Side-chain substitutions in a minibinder for an OmpH family protein

The target, an OmpH family outer membrane protein from Bacteroidales: MMMSSLKYLSSTFLLMLTFAFASAQNTHVKLAHYDEDEIVKLMKETEAAERTLKSLSDQYEAEMEKMEGEYTRKAAEYQNEHASWDETIKRVRMEEIHTIKLKMQNYYDMASKTLSDKRNELYIPVHKKIDQAVAEVAKEQGFLYVWDVKALKYCSPQAVDITSMIKRKLGIK

The starting binder, 73 residues long: REELKELKEETAEVSKNNISLEEIKELKDRLERYIENGDDPTDIEDKFIAFAMLKLVKVFSIEKELREIDEEE

A model of the two together, with the target as the first chain:
């Protein structure tokens, strides 16, 4: 014999809820896209990140300039005075000049990597904040999928662009 | 951007010491123009790379002159 009517009501209600939910997803899948680069460019955190990167880059440029000046000065001394030096002095002076060049090459390698790593670090919270805003807009508007427009090979003019909604969620404009 | 990648490769060729002083001078001029003509705001990395390449190319030019002094003796 069947279970009590209360148990059937609970099971039937749960089945109807799952069926209605699945049916809504199958018939009306809402899709949207946004332009992440446009939003990134407008965020305060991006402006602060770019100021930090510029300050660091300026310091690295100054150090490269200093080392180049030191190289040039020592090279000019060699050009002007080598004829008056014995072979041992010429060798030592040339080694000093070559050492400065190697320091410049190593500094370039370290500085360019440091700038790249710092950019990635500073942009993590930027993308995290955008991801949260995208999720909130999608939930509020009922979008199942939202794409950065650059991830799409094709985007119809009829496609829903929610860039403005995301900007408003972030307090931009 | 594509120009910067090309300039980096040419600068690396200069460090291998197979390029004339005239070619080094042309590379220096191209790097100077790239720095001045940053029409598209490149990221700070690209500007630093171009700046550093310019300093290295200048150093490589001087190094070649020093080697020529030693070879003539």
């Amino acid at each position: 014999m069947m279970m009590s009517s209360l148990k059937y009501l609970s099971s039937t209600f749960l089945l109807m809820l799952t069926f209605a939910f699945a049916s809504a997803q199958n018939t009306h899948v809402k899709l949207a896209h946004y332009d992440e680069d446009e939003i990134v460019k407008l965020m305060k955190e991006t402006e602060a990140a770019e100021r930090t990167l510029k300050s660091l880059s300026d310091q690295y440029e100054a150090e490269m300039e200093k080392m180049e000046g030191e190289y040039t000065r020592k090279a000019a001394e060699y050009q002007n005075e080598h004829a008056s030096w014995d072979e041992t002095i010429k060798r030592v002076r040339m080694e000093e000049i070559h050492t400065i060049k190697l320091k410049m090459q190593n500094y370039y390698d370290m500085a360019s990597k440091t700038l790249s790593d710092k950019r990635n670090e500073l942009y993590i919270p930027v993308h995290k904040k955008i991801d949260q805003a995208v999720a909130e807009v999608a939930k509020e508007q009922g979008f199942l999928y939202v794409w950065d427009v650059k991830a799409l090979k094709y985007c119809s003019p009829q496609a829903v662009d929610i860039t403005s909604m995301i900007k408003r969620k972030l307090g931009i404009k | 951007r594509e120009e910067l990648k090309e300039l980096k490769e040419e600068t690396a060729e200069v460090s291998k010491n197979n390029i004339s002083l005239e070619e080094i001078k042309e590379l220096k001029d191209r790097l100077e123009r790239y720095i001045e003509n940053g029409d598209d705001p490149t990221d700070i990395e690209d500007k630093f790379i171009a700046f550093a390449m310019l300093k290295l190319v200048k150093v490589f030019s001087i190094e070649k002159e020093l080697r020529e002094i030693d070879e003539e003796e």

The site is a helical surface running from target E50 to R119, where aromatic and aliphatic side chains lie among charged ones. The binder meets it mainly with its third helix. All structures and effects here come from a prediction model, and real binding may differ. Every substitution is in the binder and is made on the working design, the best so far.

Problem: Binder E63 forms a salt bridge with target K101, while E73, in the terminal loop, bonds to target H82 and K90. What do E63->D and E73->V do together?

Solution: The prediction is about level, so the starting design stays. D63 keeps the salt bridge and adds hydrogen bonds to target Y71, while V73 loses the polar links. The effects may offset each other, or both may be small.

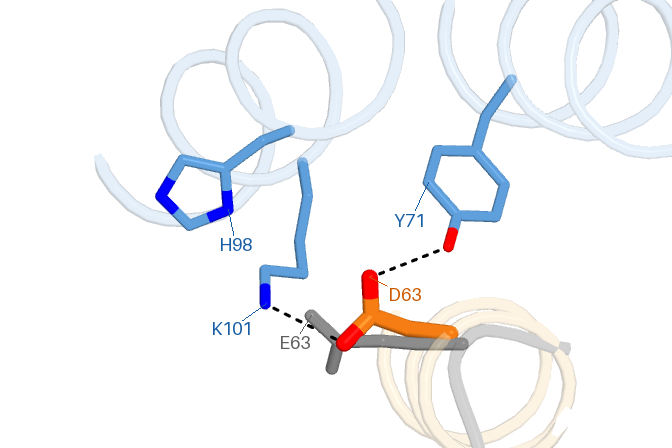
E63->D near target Y71, H98 and K101, with the old side chain gray, the new one orange and target residues blue. Each close-up shows one of several predicted models, with close polar atoms joined by dashes; some don't hold up in repeat predictions, and the text doesn't count them.

Problem: Binder D70 hydrogen-bonds to target Y78. Does D70->E make a difference?

Solution: Predicted binding holds steady, and D70 is retained. The longer glutamate gives up that bond and rests against target M94, apparently an even trade.

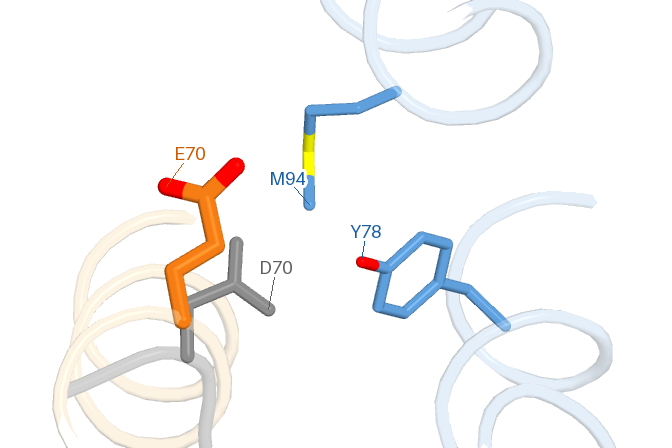
D70->E with target Y78 and M94.

Problem: Binder L56 touches target M104, Q105 and Y108, and V59 touches target Y71, K101 and M104. How do L56->M and V59->T fare?

Solution: The design ties in the prediction and is set aside. M56 loses target M104 and T59 loses target K101, but their other neighbors remain. Roughly preserving size may be enough here.

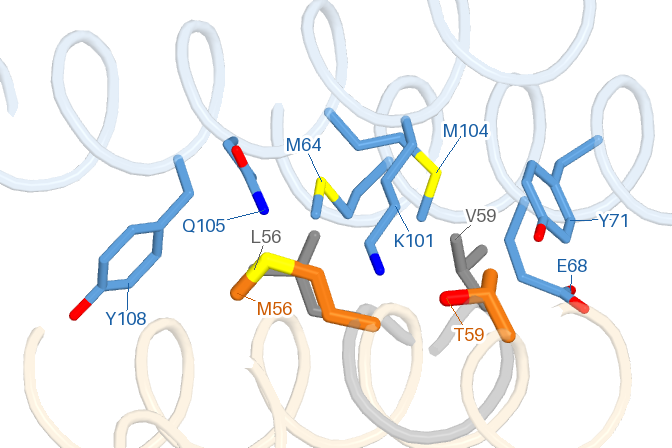
L56->M and V59->T amid target Y71, K101, M104, Q105 and Y108.

Problem: Binder F60 lies against target K101. What follows from F60->Y?

Solution: This is a predicted gain, and it becomes the working design. The ring still meets target K101, and its new hydroxyl hydrogen-bonds to target Q105. Adding a polar link without sacrificing the ring's contact probably explains the benefit.

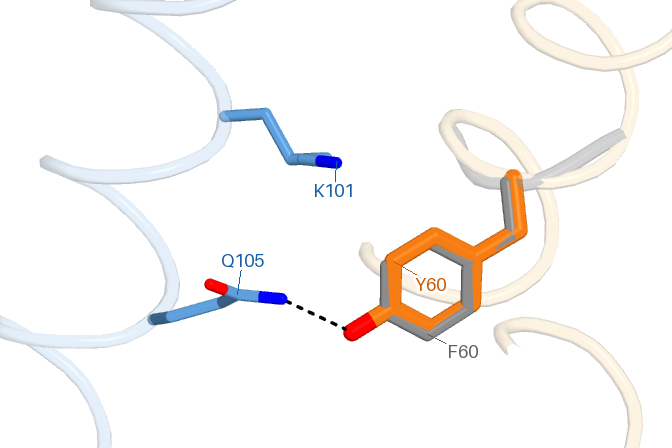
F60->Y beside target K101 and Q105.

Problem: Binder K47 only grazes target E61. What about K47->Y?

Solution: The model sees no real difference, so K47 stays. Tyrosine makes fuller contact with target E61, but a ring against this charged side chain seems to add little.

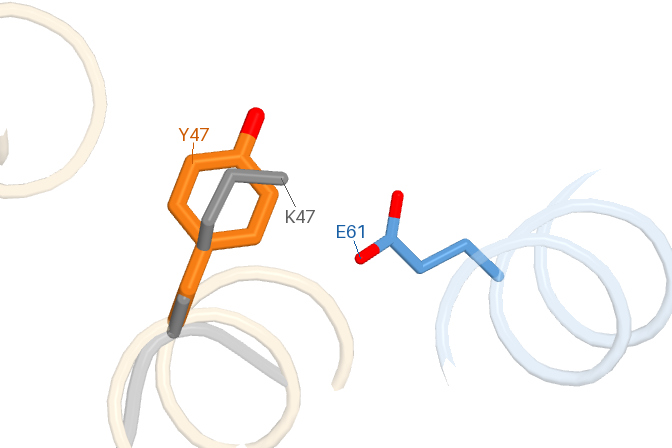
K47->Y next to target E61.

Problem: Binder M53 touches target Y108, and I62 touches target Y71 and T72. What happens with M53->L and I62->L?

Solution: The pair comes out ahead in the prediction, and both enter the working design. Binder L53 keeps target Y108, while L62 keeps its neighbors and also reaches target A75. Leucine may fit better, and it favors helices more than isoleucine does, but neither substitution can be credited alone.

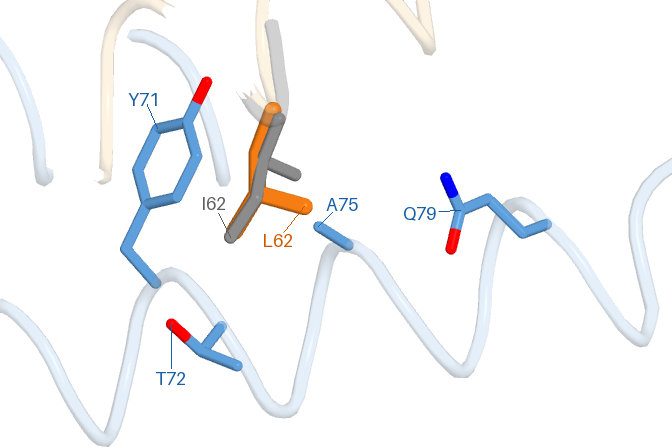
I62->L among target Y71, T72, A75 and Q79.

Problem: Binder D40, in a loop, has no stable target contact. E45 touches target L115 and forms a salt bridge with target R119. Where do D40->K and E45->I lead?

Solution: They leave the prediction much as it was and are not kept. K40 also finds no partner, while I45 lies against target L115, S116 and R119. Binder D43 now pairs with target R119, perhaps making up for the lost bridge.

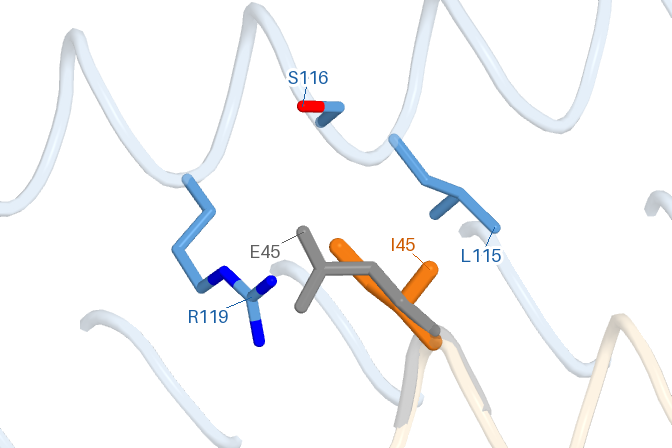
E45->I with target L115, S116 and R119.

Problem: Binder F48 sits among target Y60, E61, M64, A111, S112 and L115. What is the effect of F48->V?

Solution: It is predicted to diminish binding and is dropped. Valine reaches only target S57 and L115, probably leaving empty much of the hollow that the ring fills.

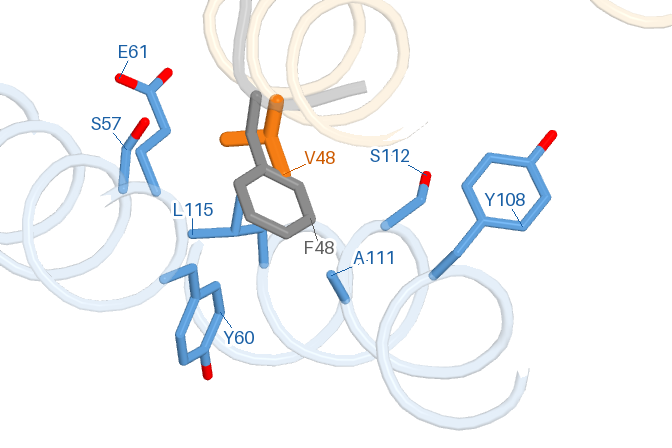
F48->V near target S57, Y60, E61, A111, S112 and L115.

Problem: Binder I44 rests on target L53 and K54, near the hollow holding F48. How do I44->V and F48->R compare?

Solution: By the model, this design is less likely to bind, so neither is adopted. V44 loses steady contact. R48 hydrogen-bonds to target S57 and forms salt bridges with target D58 and E61, but also approaches the like-charged target K54. These polar links apparently cannot replace the lost nonpolar packing, though each substitution's share is unknown.

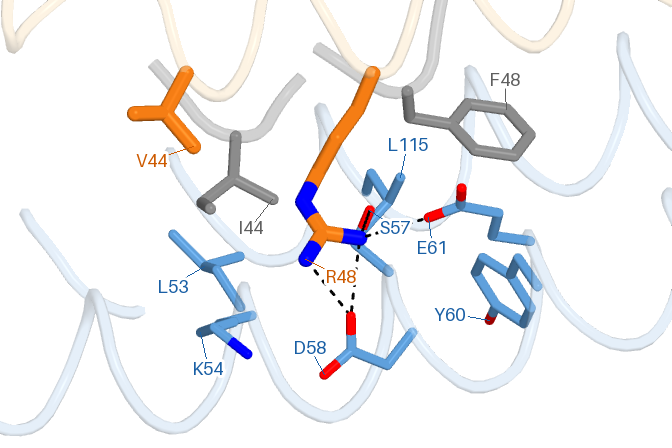
I44->V and F48->R with target L53, K54, S57, D58, Y60 and E61.

Problem: Binder K47 skims target E61, and R67 lies near target K101, another positive charge. What comes of K47->Y with R67->E?

Solution: There is no predicted change to speak of, and the working design stands. Y47 again meets target E61, while E67 has no lasting partner. The like-charge pairing it removes probably costs little.

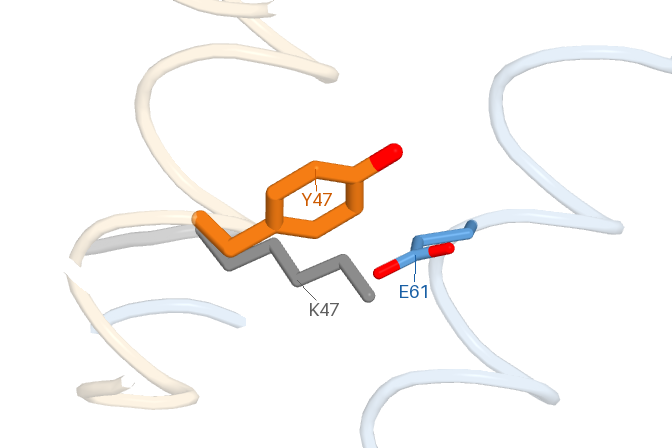
K47->Y alongside target E61.

Problem: Binder E45 pairs with target R119, and K47 is at the fringe of target E61. What if E45->I and K47->Y are combined?

Solution: The result is a draw by the score, and neither carries forward. I45 touches target L115 and R119, and Y47 touches target E61. Binder D43 again takes over the salt bridge, suggesting that position 45 need not supply it.

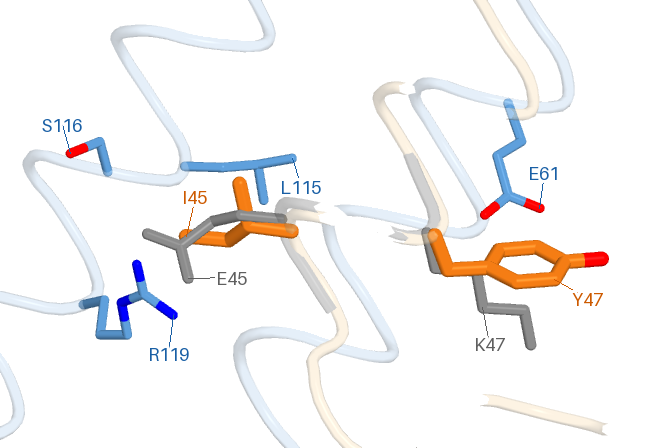
E45->I and K47->Y near target E61, L115, S116 and R119.

Problem: Binder D40 has no regular partner on the target. What does D40->K do alone?

Solution: The charge reversal is neutral in the prediction and is left out. Lysine makes no steady contact either, which likely explains the indifference.

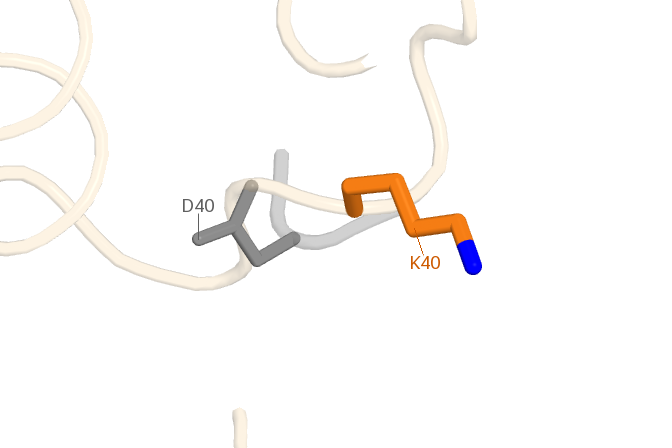
D40->K, with the old binder laid onto the new pose and no target residue close enough to draw.

Problem: Binder I49 leans on target Y108. How does I49->F turn out?

Solution: It brings a predicted loss, so I49 remains. The ring hardly reaches target Y108, and binder F48 and K55 lose target S112 and M64, respectively. Phenylalanine seems to fit poorly here and to unsettle nearby packing.

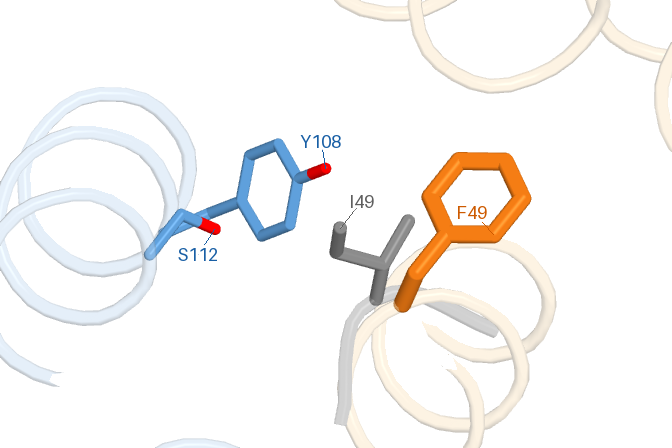
I49->F with target Y108 and S112.

Problem: Binder I49 contacts target Y108, and V59 lies among target E68, Y71, K101 and M104. What do I49->V and V59->Y produce?

Solution: The design is inferior by the score and is discarded. V49 still touches target Y108. Y59 gains hydrogen bonds with target Y71 and I97 but loses target E68 and M104, and binder A52 and L62 lose contacts too. The bulky ring may shift the helix, although V49 could also contribute.

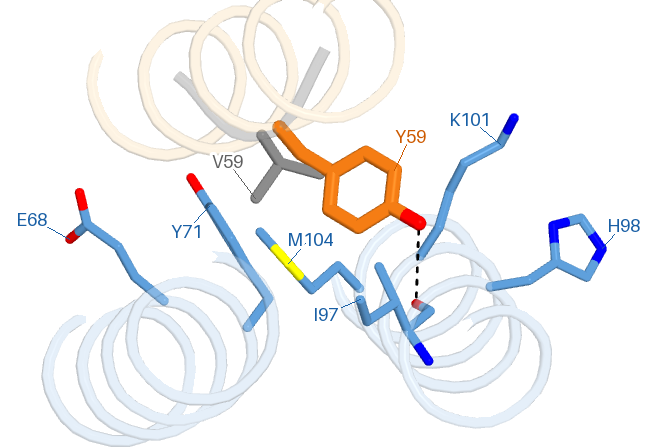
V59->Y among target E68, Y71, I97, K101 and M104.

Problem: Binder I44 lies against target L53 and K54. What is the result of I44->Q?

Solution: Predicted binding is about the same, and I44 is kept. Glutamine retains both neighbors and adds a backbone hydrogen bond with target E50. Reach may matter more than nonpolar character at this edge.

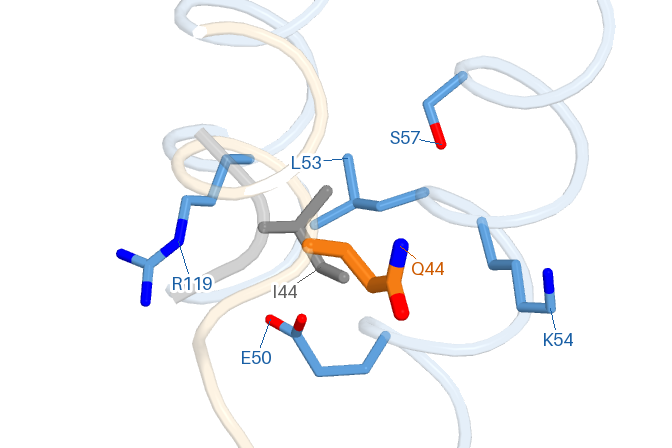
I44->Q near target E50, L53 and K54.

Problem: The ring of binder F48 spans target Y60, E61, M64, A111, S112 and L115. How does F48->I do?

Solution: It comes out behind in the prediction and is not retained. Isoleucine keeps much of the neighborhood but misses target M64 and A111. As with valine, a smaller nonpolar side chain appears unable to fill the space.

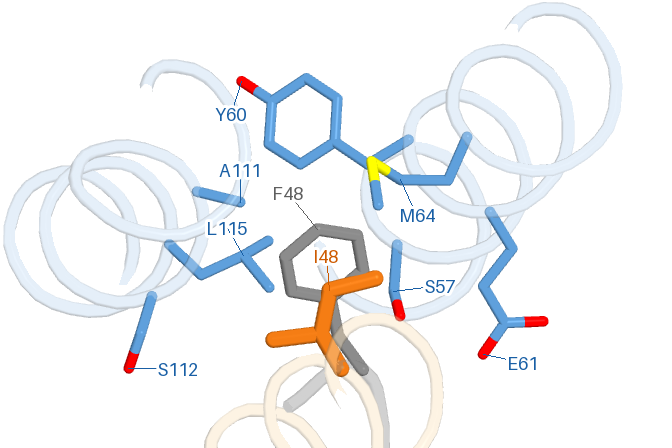
F48->I amid target Y60, E61, M64, A111, S112 and L115.

The best design overall carries M53->L, F60->Y and I62->L. It comes out ahead of the start in the prediction, and its interface is modelled with confidence.

Its sequence: REELKELKEETAEVSKNNISLEEIKELKDRLERYIENGDDPTDIEDKFIAFALLKLVKVYSLEKELREIDEEE

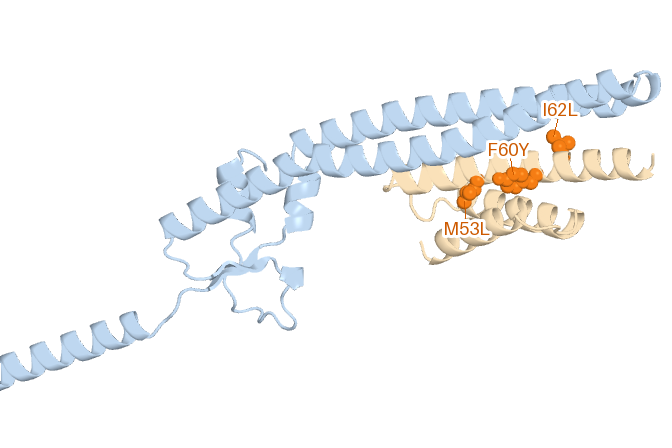
The final complex, with the target pale blue, the binder pale orange and the side chains that differ from the start as orange spheres.

The predictions favor a helix with phenylalanine at binder position 48, filling the hollow around target Y60, M64, A111 and L115. They favor isoleucine over phenylalanine at 49, against target Y108, and tyrosine at 60, where it can both touch target K101 and bond to target Q105. Leucines at 53 and 62 are favored as a pair, and a compact side chain appears to suit 59. Binder L56 and L66 also make broad nonpolar contact, though L66 is untested, and an acid at 63 pairs with target K101. Binder positions 40, 45, 47, 67, 70 and 73 tolerate the substitutions tried, and 44 accepts glutamine. What the model suggests avoiding is a smaller or charged residue at 48, a ring at 49 and possibly 59, and polar links bought at the cost of close packing in the middle of the site.